Researcher: The target is the bacterial antitoxin PezA: MLSKELFGQRIRELRLARKETQPVLAELLGVGKSQISEMENGNHTTSAERIVLLCEHYKVSADYLLGLTDDPRPRRIKEG

The starting design is a nanobody, numbered sequentially along its chain: QVQLVESGGGLVQAGGSLRLSCAASGRTISNFIMGWFRQAPGKEREIVGAIDGRSGDTYYADSVRGRVTISRDYAQNTVYLQMNSLKPEDTAVYYCAALIIVTPGIDIDPKAYAYWGQGTQVTVSS

This is the structural model for those sequences.
Amino acid sequence: MLSKELFGQRIRELRLARKETQPVLAELLGVGKSQISEMENGNHTTSAERIVLLCEHYKVSADYLLGLTDDPRPRRIKEG
Amino acid sequence: QVQLVESGGGLVQAGGSLRLSCAASGRTISNFIMGWFRQAPGKEREIVGAIDGRSGDTYYADSVRGRVTISRDYAQNTVYLQMNSLKPEDTAVYYCAALIIVTPGIDIDPKAYAYWGQGTQVTVSS
Repeated sequence: MLSKELFGQRIRELRLARKETQPVLAELLGVGKSQISEMENGNHTTSAERIVLLCEHYKVSADYLLGLTDDPRPRRIKEG
Repeated sequence: QVQLVESGGGLVQAGGSLRLSCAASGRTISNFIMGWFRQAPGKEREIVGAIDGRSGDTYYADSVRGRVTISRDYAQNTVYLQMNSLKPEDTAVYYCAALIIVTPGIDIDPKAYAYWGQGTQVTVSS
């Protein structure tokens, strides 16, 4: 089960680490500032498309945002 | 979810020493820059020092350089602030804070830290 609370906490910690404001993130995702506030407070998650935008922006794995790991670094499988 | 709980504060004479503790729960301190901040009445919160929980690298503010040491204990998931040669101007509420490590480097700006403890009072009397 996806934890909305954990998702929001991880978005907030990443945004604060970059010292970004909520309006900056709202523009990135194409949503209103209140939707960012709701997301960070654990009231909503977001679409898969927006999760990809977040991962690209913060350079973290989707697994981290979804609570499947505590390690924010992107996971890559190197196979030939 | 990260919870931080400070302890070890109290009243001490000038020239004395205190060791503050910050016990973390929920996540390992190796994922965080662990910062110690302080706030005196009527003043803004300022960094005292920080430790990169993964590398062990430390930073100390000029106002406390040579008088404090930050260390970590992975087994207890705890960081410590050892303060020596305390002065009355060290009187403040001391806070532990955590900043998620996404890139290397210690950030001294409290705005970057998402998780904060409740604070512990340190009072240094002459």

How does it sit?

Modeller: All structures and binding effects here are computed, not measured. CDR3 supplies most contacts. Its Leu99 rests on target Ala17, Ile100 on target Glu13 and Pro72, and Ala114 and Tyr115 on Glu13, while Asp107 and Asp109 meet target Lys19. In CDR1, Arg27 reaches target Glu13 and Tyr64. In CDR2, Arg54 lies near the target's like-charged Arg73.

Researcher: With Asn31Gln and Tyr113Lys, would the binder hold the target more firmly?

Modeller: No, far less firmly, the prediction says. Asn31 in CDR1 only grazes target Asp70, and Tyr113 in CDR3 grazes target Leu16. The variant has no reliable pose, and those faint contacts don't explain why.

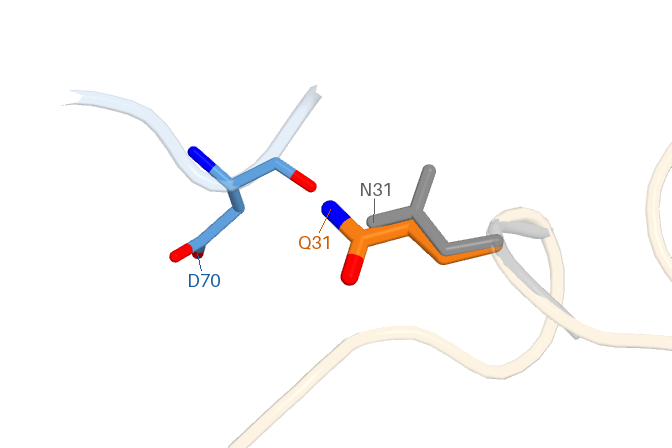
Asn31Gln overlaid on the earlier pose near target Asp70, with the old side chain gray, the new orange and target residues blue. Here and below, any dashes link polar atoms that lie close in one sampled model; the discussion ignores those that don't recur across predictions.

Researcher: Does a variant with Val102Ile and Thr103Asp in CDR3 gain or lose affinity against the working design?

Modeller: It gains predicted affinity and becomes the working design. Val102 skims target Leu14 and Val60, whereas the larger isoleucine packs against Leu14, Ala17, Arg18 and Pro72. Thr103 has no lasting partner, but aspartate forms a salt bridge with target Arg18. Better filling and charge pairing may both help, although binder Gln1 loses its hydrogen bond to target Gln9.

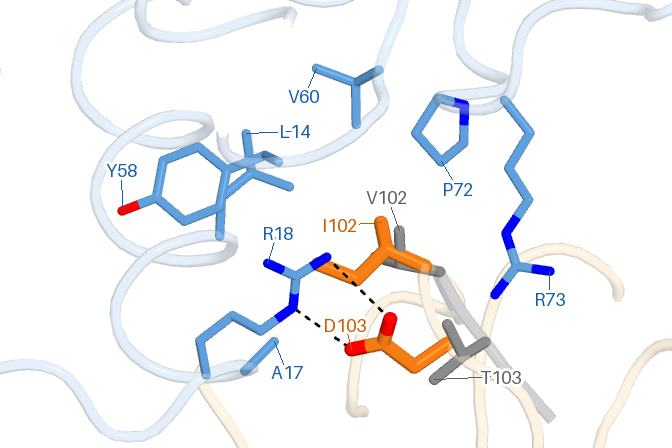
Val102Ile and Thr103Asp with target Leu14, Ala17, Arg18 and Pro72.

Researcher: Weaker or stronger: the binder with Ile100Pro and Ile102Val?

Modeller: Much weaker in the model, with no dependable pose. These isoleucines cover target Glu13, Leu14, Ala17, Arg18 and Pro72. Both swaps shrink that nonpolar cover, and proline may also distort CDR3.

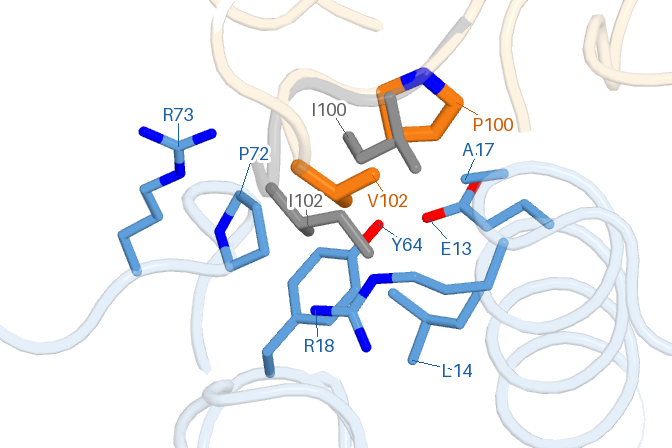
Ile100Pro and Ile102Val overlaid on the earlier pose near target Glu13, Leu14 and Pro72.

Researcher: Tell me whether Arg27Trp with Arg54Gln gains or loses affinity.

Modeller: It loses predicted affinity. Arg27 has a salt bridge to target Glu13 and a hydrogen bond to Tyr64, while tryptophan finds no stable contact. Gln54 removes the like charge near target Arg73 but hardly reaches it. Either swap could be responsible.

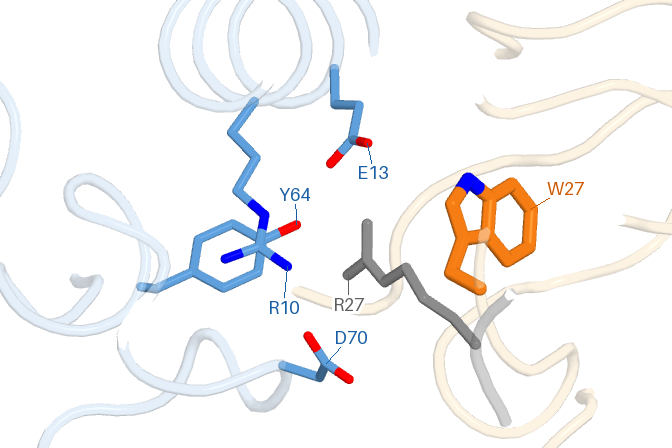
Arg27Trp with target Arg10, Glu13 and Tyr64.

Researcher: Would Ile102Val with Asp107Glu give a firmer hold?

Modeller: No, a looser one is expected. Valine only brushes the target Leu14, Ala17 and Arg18 that isoleucine presses against. Glu107 keeps the salt bridge to target Lys19 and adds packing, so the smaller residue at 102 is the likelier cause.

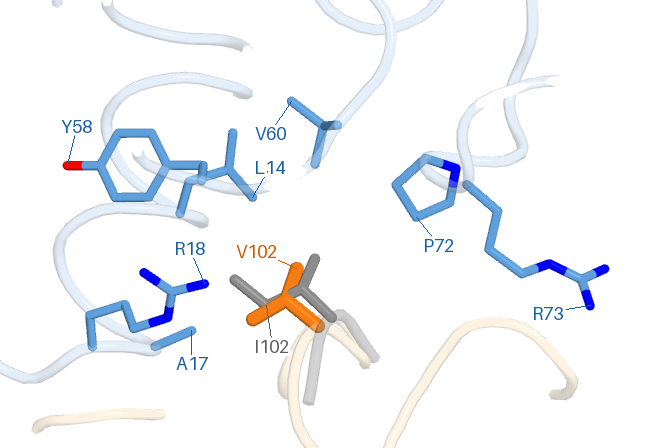
Ile102Val with target Leu14, Ala17 and Arg18.

Researcher: How does affinity with Asp109Gly and Ala112His compare with the working design's?

Modeller: It falls sharply in the prediction, and no pose is trustworthy. Glycine cannot make the salt bridge that Asp109 now has with target Lys19. Ala112 sits lightly against target Leu16, Ala17 and Lys19, where a histidine ring may not fit.

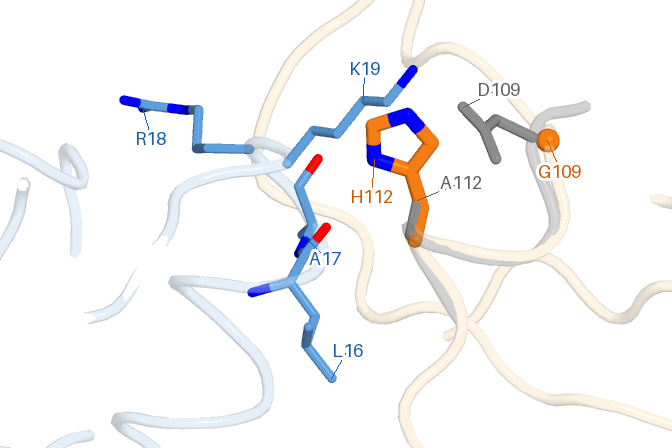
Asp109Gly and Ala112His with target Leu16, Ala17 and Lys19.

Researcher: Weaker or stronger with Asn31Gly and Arg54Lys?

Modeller: Neither; predicted binding is about the same, and the working design stays. Asn31 now hydrogen-bonds to the backbone of target Asp70, which glycine gives up. Lysine keeps the positive charge but has no persistent contact with target Arg73. The lost bond may be dispensable, or the swaps may offset each other.

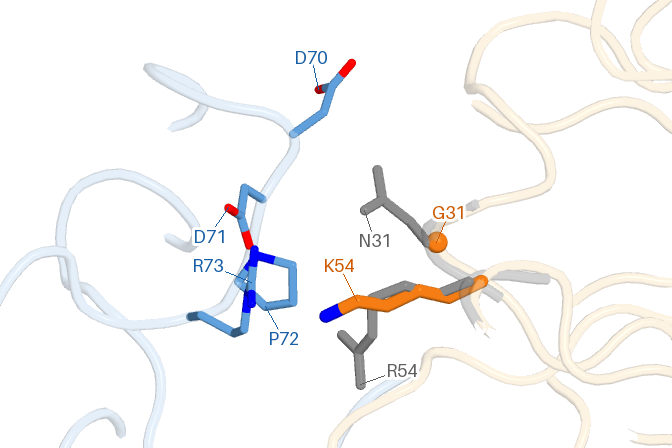
Asn31Gly and Arg54Lys with target Asp70 and Arg73.

Researcher: Is affinity gained or lost with Asp103Asn and Ala112His?

Modeller: Lost, by a wide computed margin. Neutral Asn103 trades the salt bridge with target Arg18 for a hydrogen bond to Ala17's backbone. His112 leans on target Lys19, while binder Asp109 stops packing there. The missing charge and crowding around the lysine are both plausible causes.

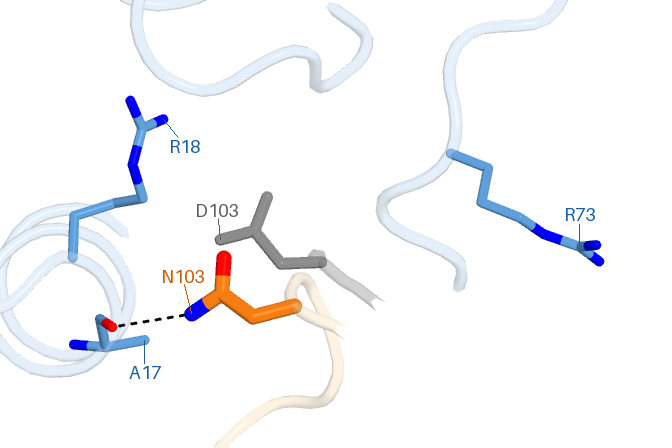
Asp103Asn with target Ala17 and Arg18.

Researcher: Would the binder grip more firmly with Ile101Val and Ala114Asp?

Modeller: No, the modelled grip is far weaker, without a convincing pose. Ile101 makes only glancing contact with target Pro72. Ala114 rests against target Glu13, so an aspartate there would probably be repelled.

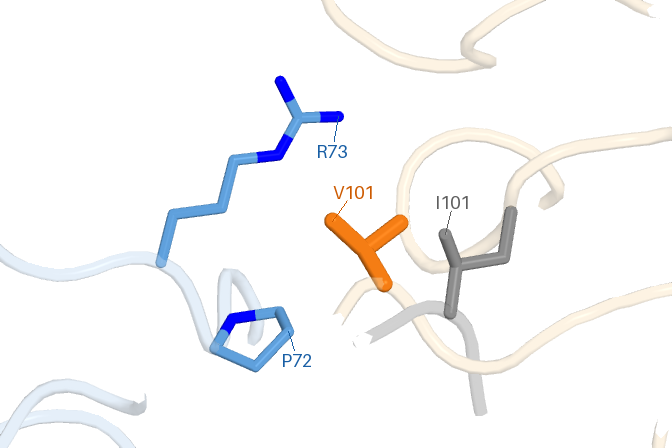
Ile101Val with target Pro72 and Arg73.

Researcher: Against the working design, does Leu99Phe with Tyr115Phe gain or lose affinity?

Modeller: It loses a great deal of predicted affinity, and its placement is uncertain. Leu99 packs against target Ala17, and phenylalanine brings a different shape. At 115 it removes the hydroxyl, probably costing the hydrogen bond to target Glu13.

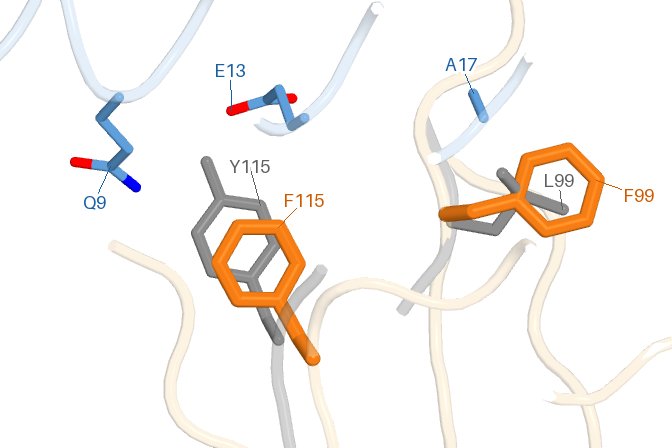
Leu99Phe and Tyr115Phe with target Gln9, Glu13 and Ala17.

Researcher: Weaker or stronger: Arg27Leu with Leu99Tyr?

Modeller: Stronger, as modelled, and this becomes the working design. Leu27 gives up the bonds to target Glu13 and Tyr64, along with the like charge near Arg10, and Tyr99 only skims target Ala17. The new contacts arise elsewhere: binder Ile100 packs against target Leu14 and Tyr64, and binder Asn31 against Pro72, though Ile102 leaves that proline. The loops may be settling into a better fit. Arginine is evidently not essential at 27.

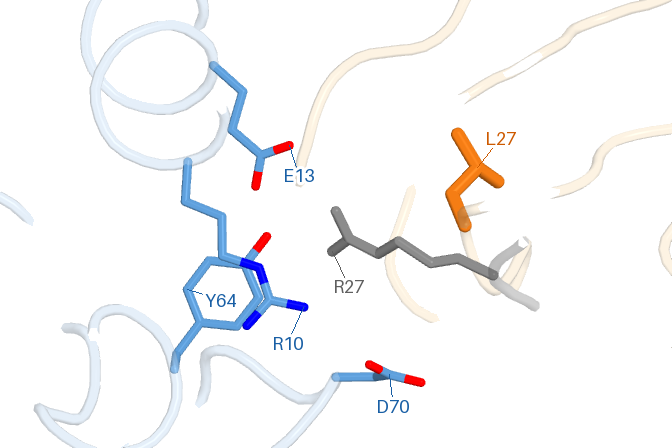
Arg27Leu with target Arg10, Glu13 and Tyr64.

Researcher: Tell me whether Asn31Lys with Ala112Trp gains or loses affinity.

Modeller: It loses heavily in the prediction, with no settled pose. Asn31 fits against target Asp70 and Pro72, and Ala112 now against target Lys19. Both replacements are larger, so crowding is a reasonable guess.

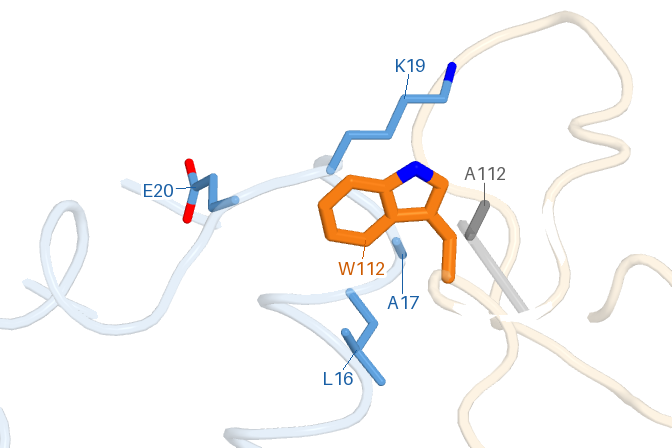
Ala112Trp with target Leu16, Ala17, Lys19 and Glu20.

Researcher: Would Asn31Arg and Arg54Tyr tighten the hold?

Modeller: No, it is predicted to loosen greatly, and the pose is unreliable. In the working design, Arg54 forms a salt bridge with target Asp71 and packs against Arg73. Tyrosine cannot supply that charge, and arginine may be too long for Asn31's place beside target Asp70.

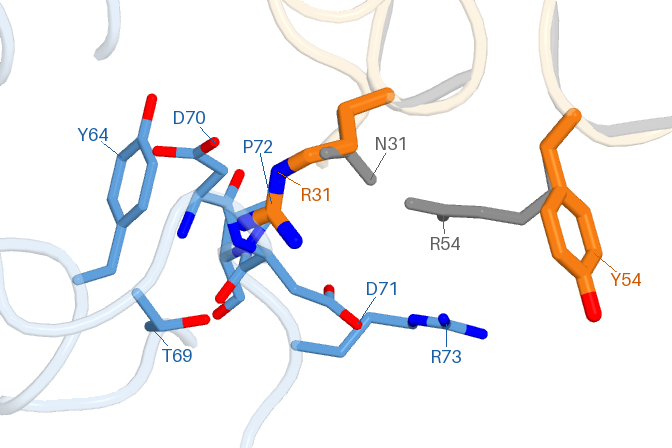
Asn31Arg and Arg54Tyr overlaid on the earlier pose near target Asp70, Asp71, Pro72 and Arg73.

Researcher: Does Arg54Leu with Ile101Met gain or lose affinity relative to the working design?

Modeller: The computed loss is large. Leucine drops the salt bridge to target Asp71 and scarcely meets Arg73. Met101 grazes target Pro72 just as isoleucine does. The contacts point to position 54, though an effect on CDR3's shape remains possible.

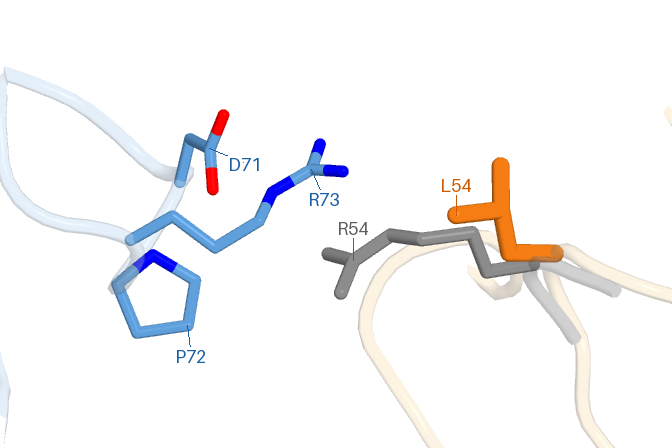
Arg54Leu with target Asp71, Pro72 and Arg73.

Researcher: Weaker or stronger with Ile101Gln and Asp109Glu?

Modeller: Far weaker, by prediction. Glu109 retains the salt bridge to target Lys19 but no longer packs against it, and Gln101 still brushes target Pro72. Such small changes don't explain so large a drop. Ile101 may support the loop itself.

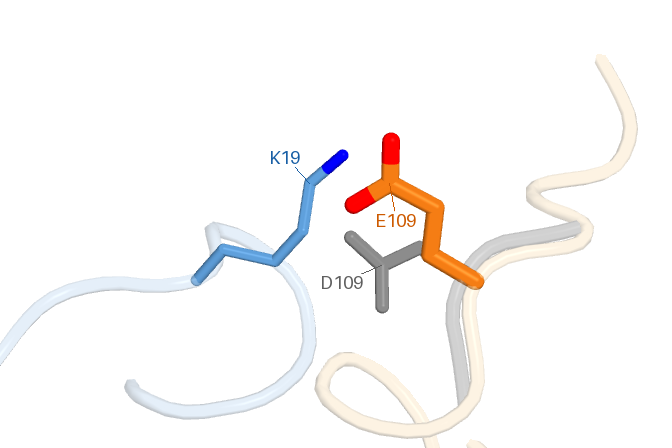
Asp109Glu with target Lys19.

Researcher: Is affinity gained or lost with Phe32Ile and Tyr99Phe?

Modeller: Much is expected to be lost, and no credible pose emerges. Phe32 in CDR1 has only a light touch on target Glu13, as does Tyr99 on target Ala17. The contacts leave this unexplained, though the Phe32 ring or the Tyr99 hydroxyl might brace the loops.

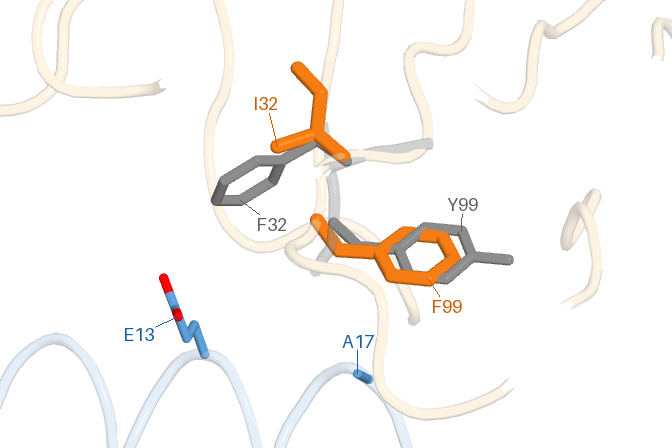
Phe32Ile and Tyr99Phe overlaid on the earlier pose near target Glu13 and Ala17.

Researcher: Which design is best overall?

Modeller: The one carrying Arg27Leu, Leu99Tyr, Val102Ile and Thr103Asp. It is predicted to bind far better than the start, with moderate confidence in its interface. Its sequence is: QVQLVESGGGLVQAGGSLRLSCAASGLTISNFIMGWFRQAPGKEREIVGAIDGRSGDTYYADSVRGRVTISRDYAQNTVYLQMNSLKPEDTAVYYCAAYIIIDPGIDIDPKAYAYWGQGTQVTVSS

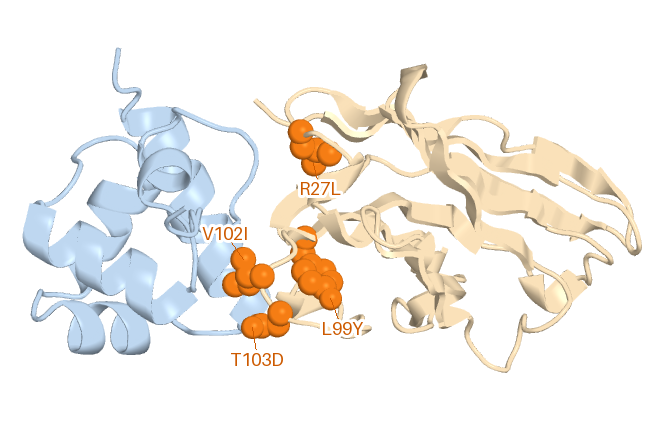
The whole final complex, with the target pale blue, the binder pale orange and side chains that differ from the start as orange spheres.

Researcher: What does this target want from a binder?

Modeller: The predictions favor a CDR3 that combines nonpolar packing with acidic side chains. Binder Ile100 and Ile102 cover target Glu13, Leu14, Ala17 and Arg18 along a helix, plus Tyr64. Asp103 pairs with target Arg18, and Asp107 and Asp109 with Lys19. Binder Tyr115 offers a hydrogen bond to target Glu13, and small alanines suit 112 and 114. Against the target loop from Asp70 to Arg73, the models favor a compact residue at binder position 31 and a positive one at 54. Leu27 and Tyr99 are favored as a pair, despite little direct contact.

Since every swap comes with a partner, the cautions are inferences. The predictions discourage longer side chains at 31, bulk at 112, phenylalanine at 99, replacing Ile101, shrinking Ile100 or Ile102, removing the charge at 54, 103 or 109, and placing an acid against target Glu13.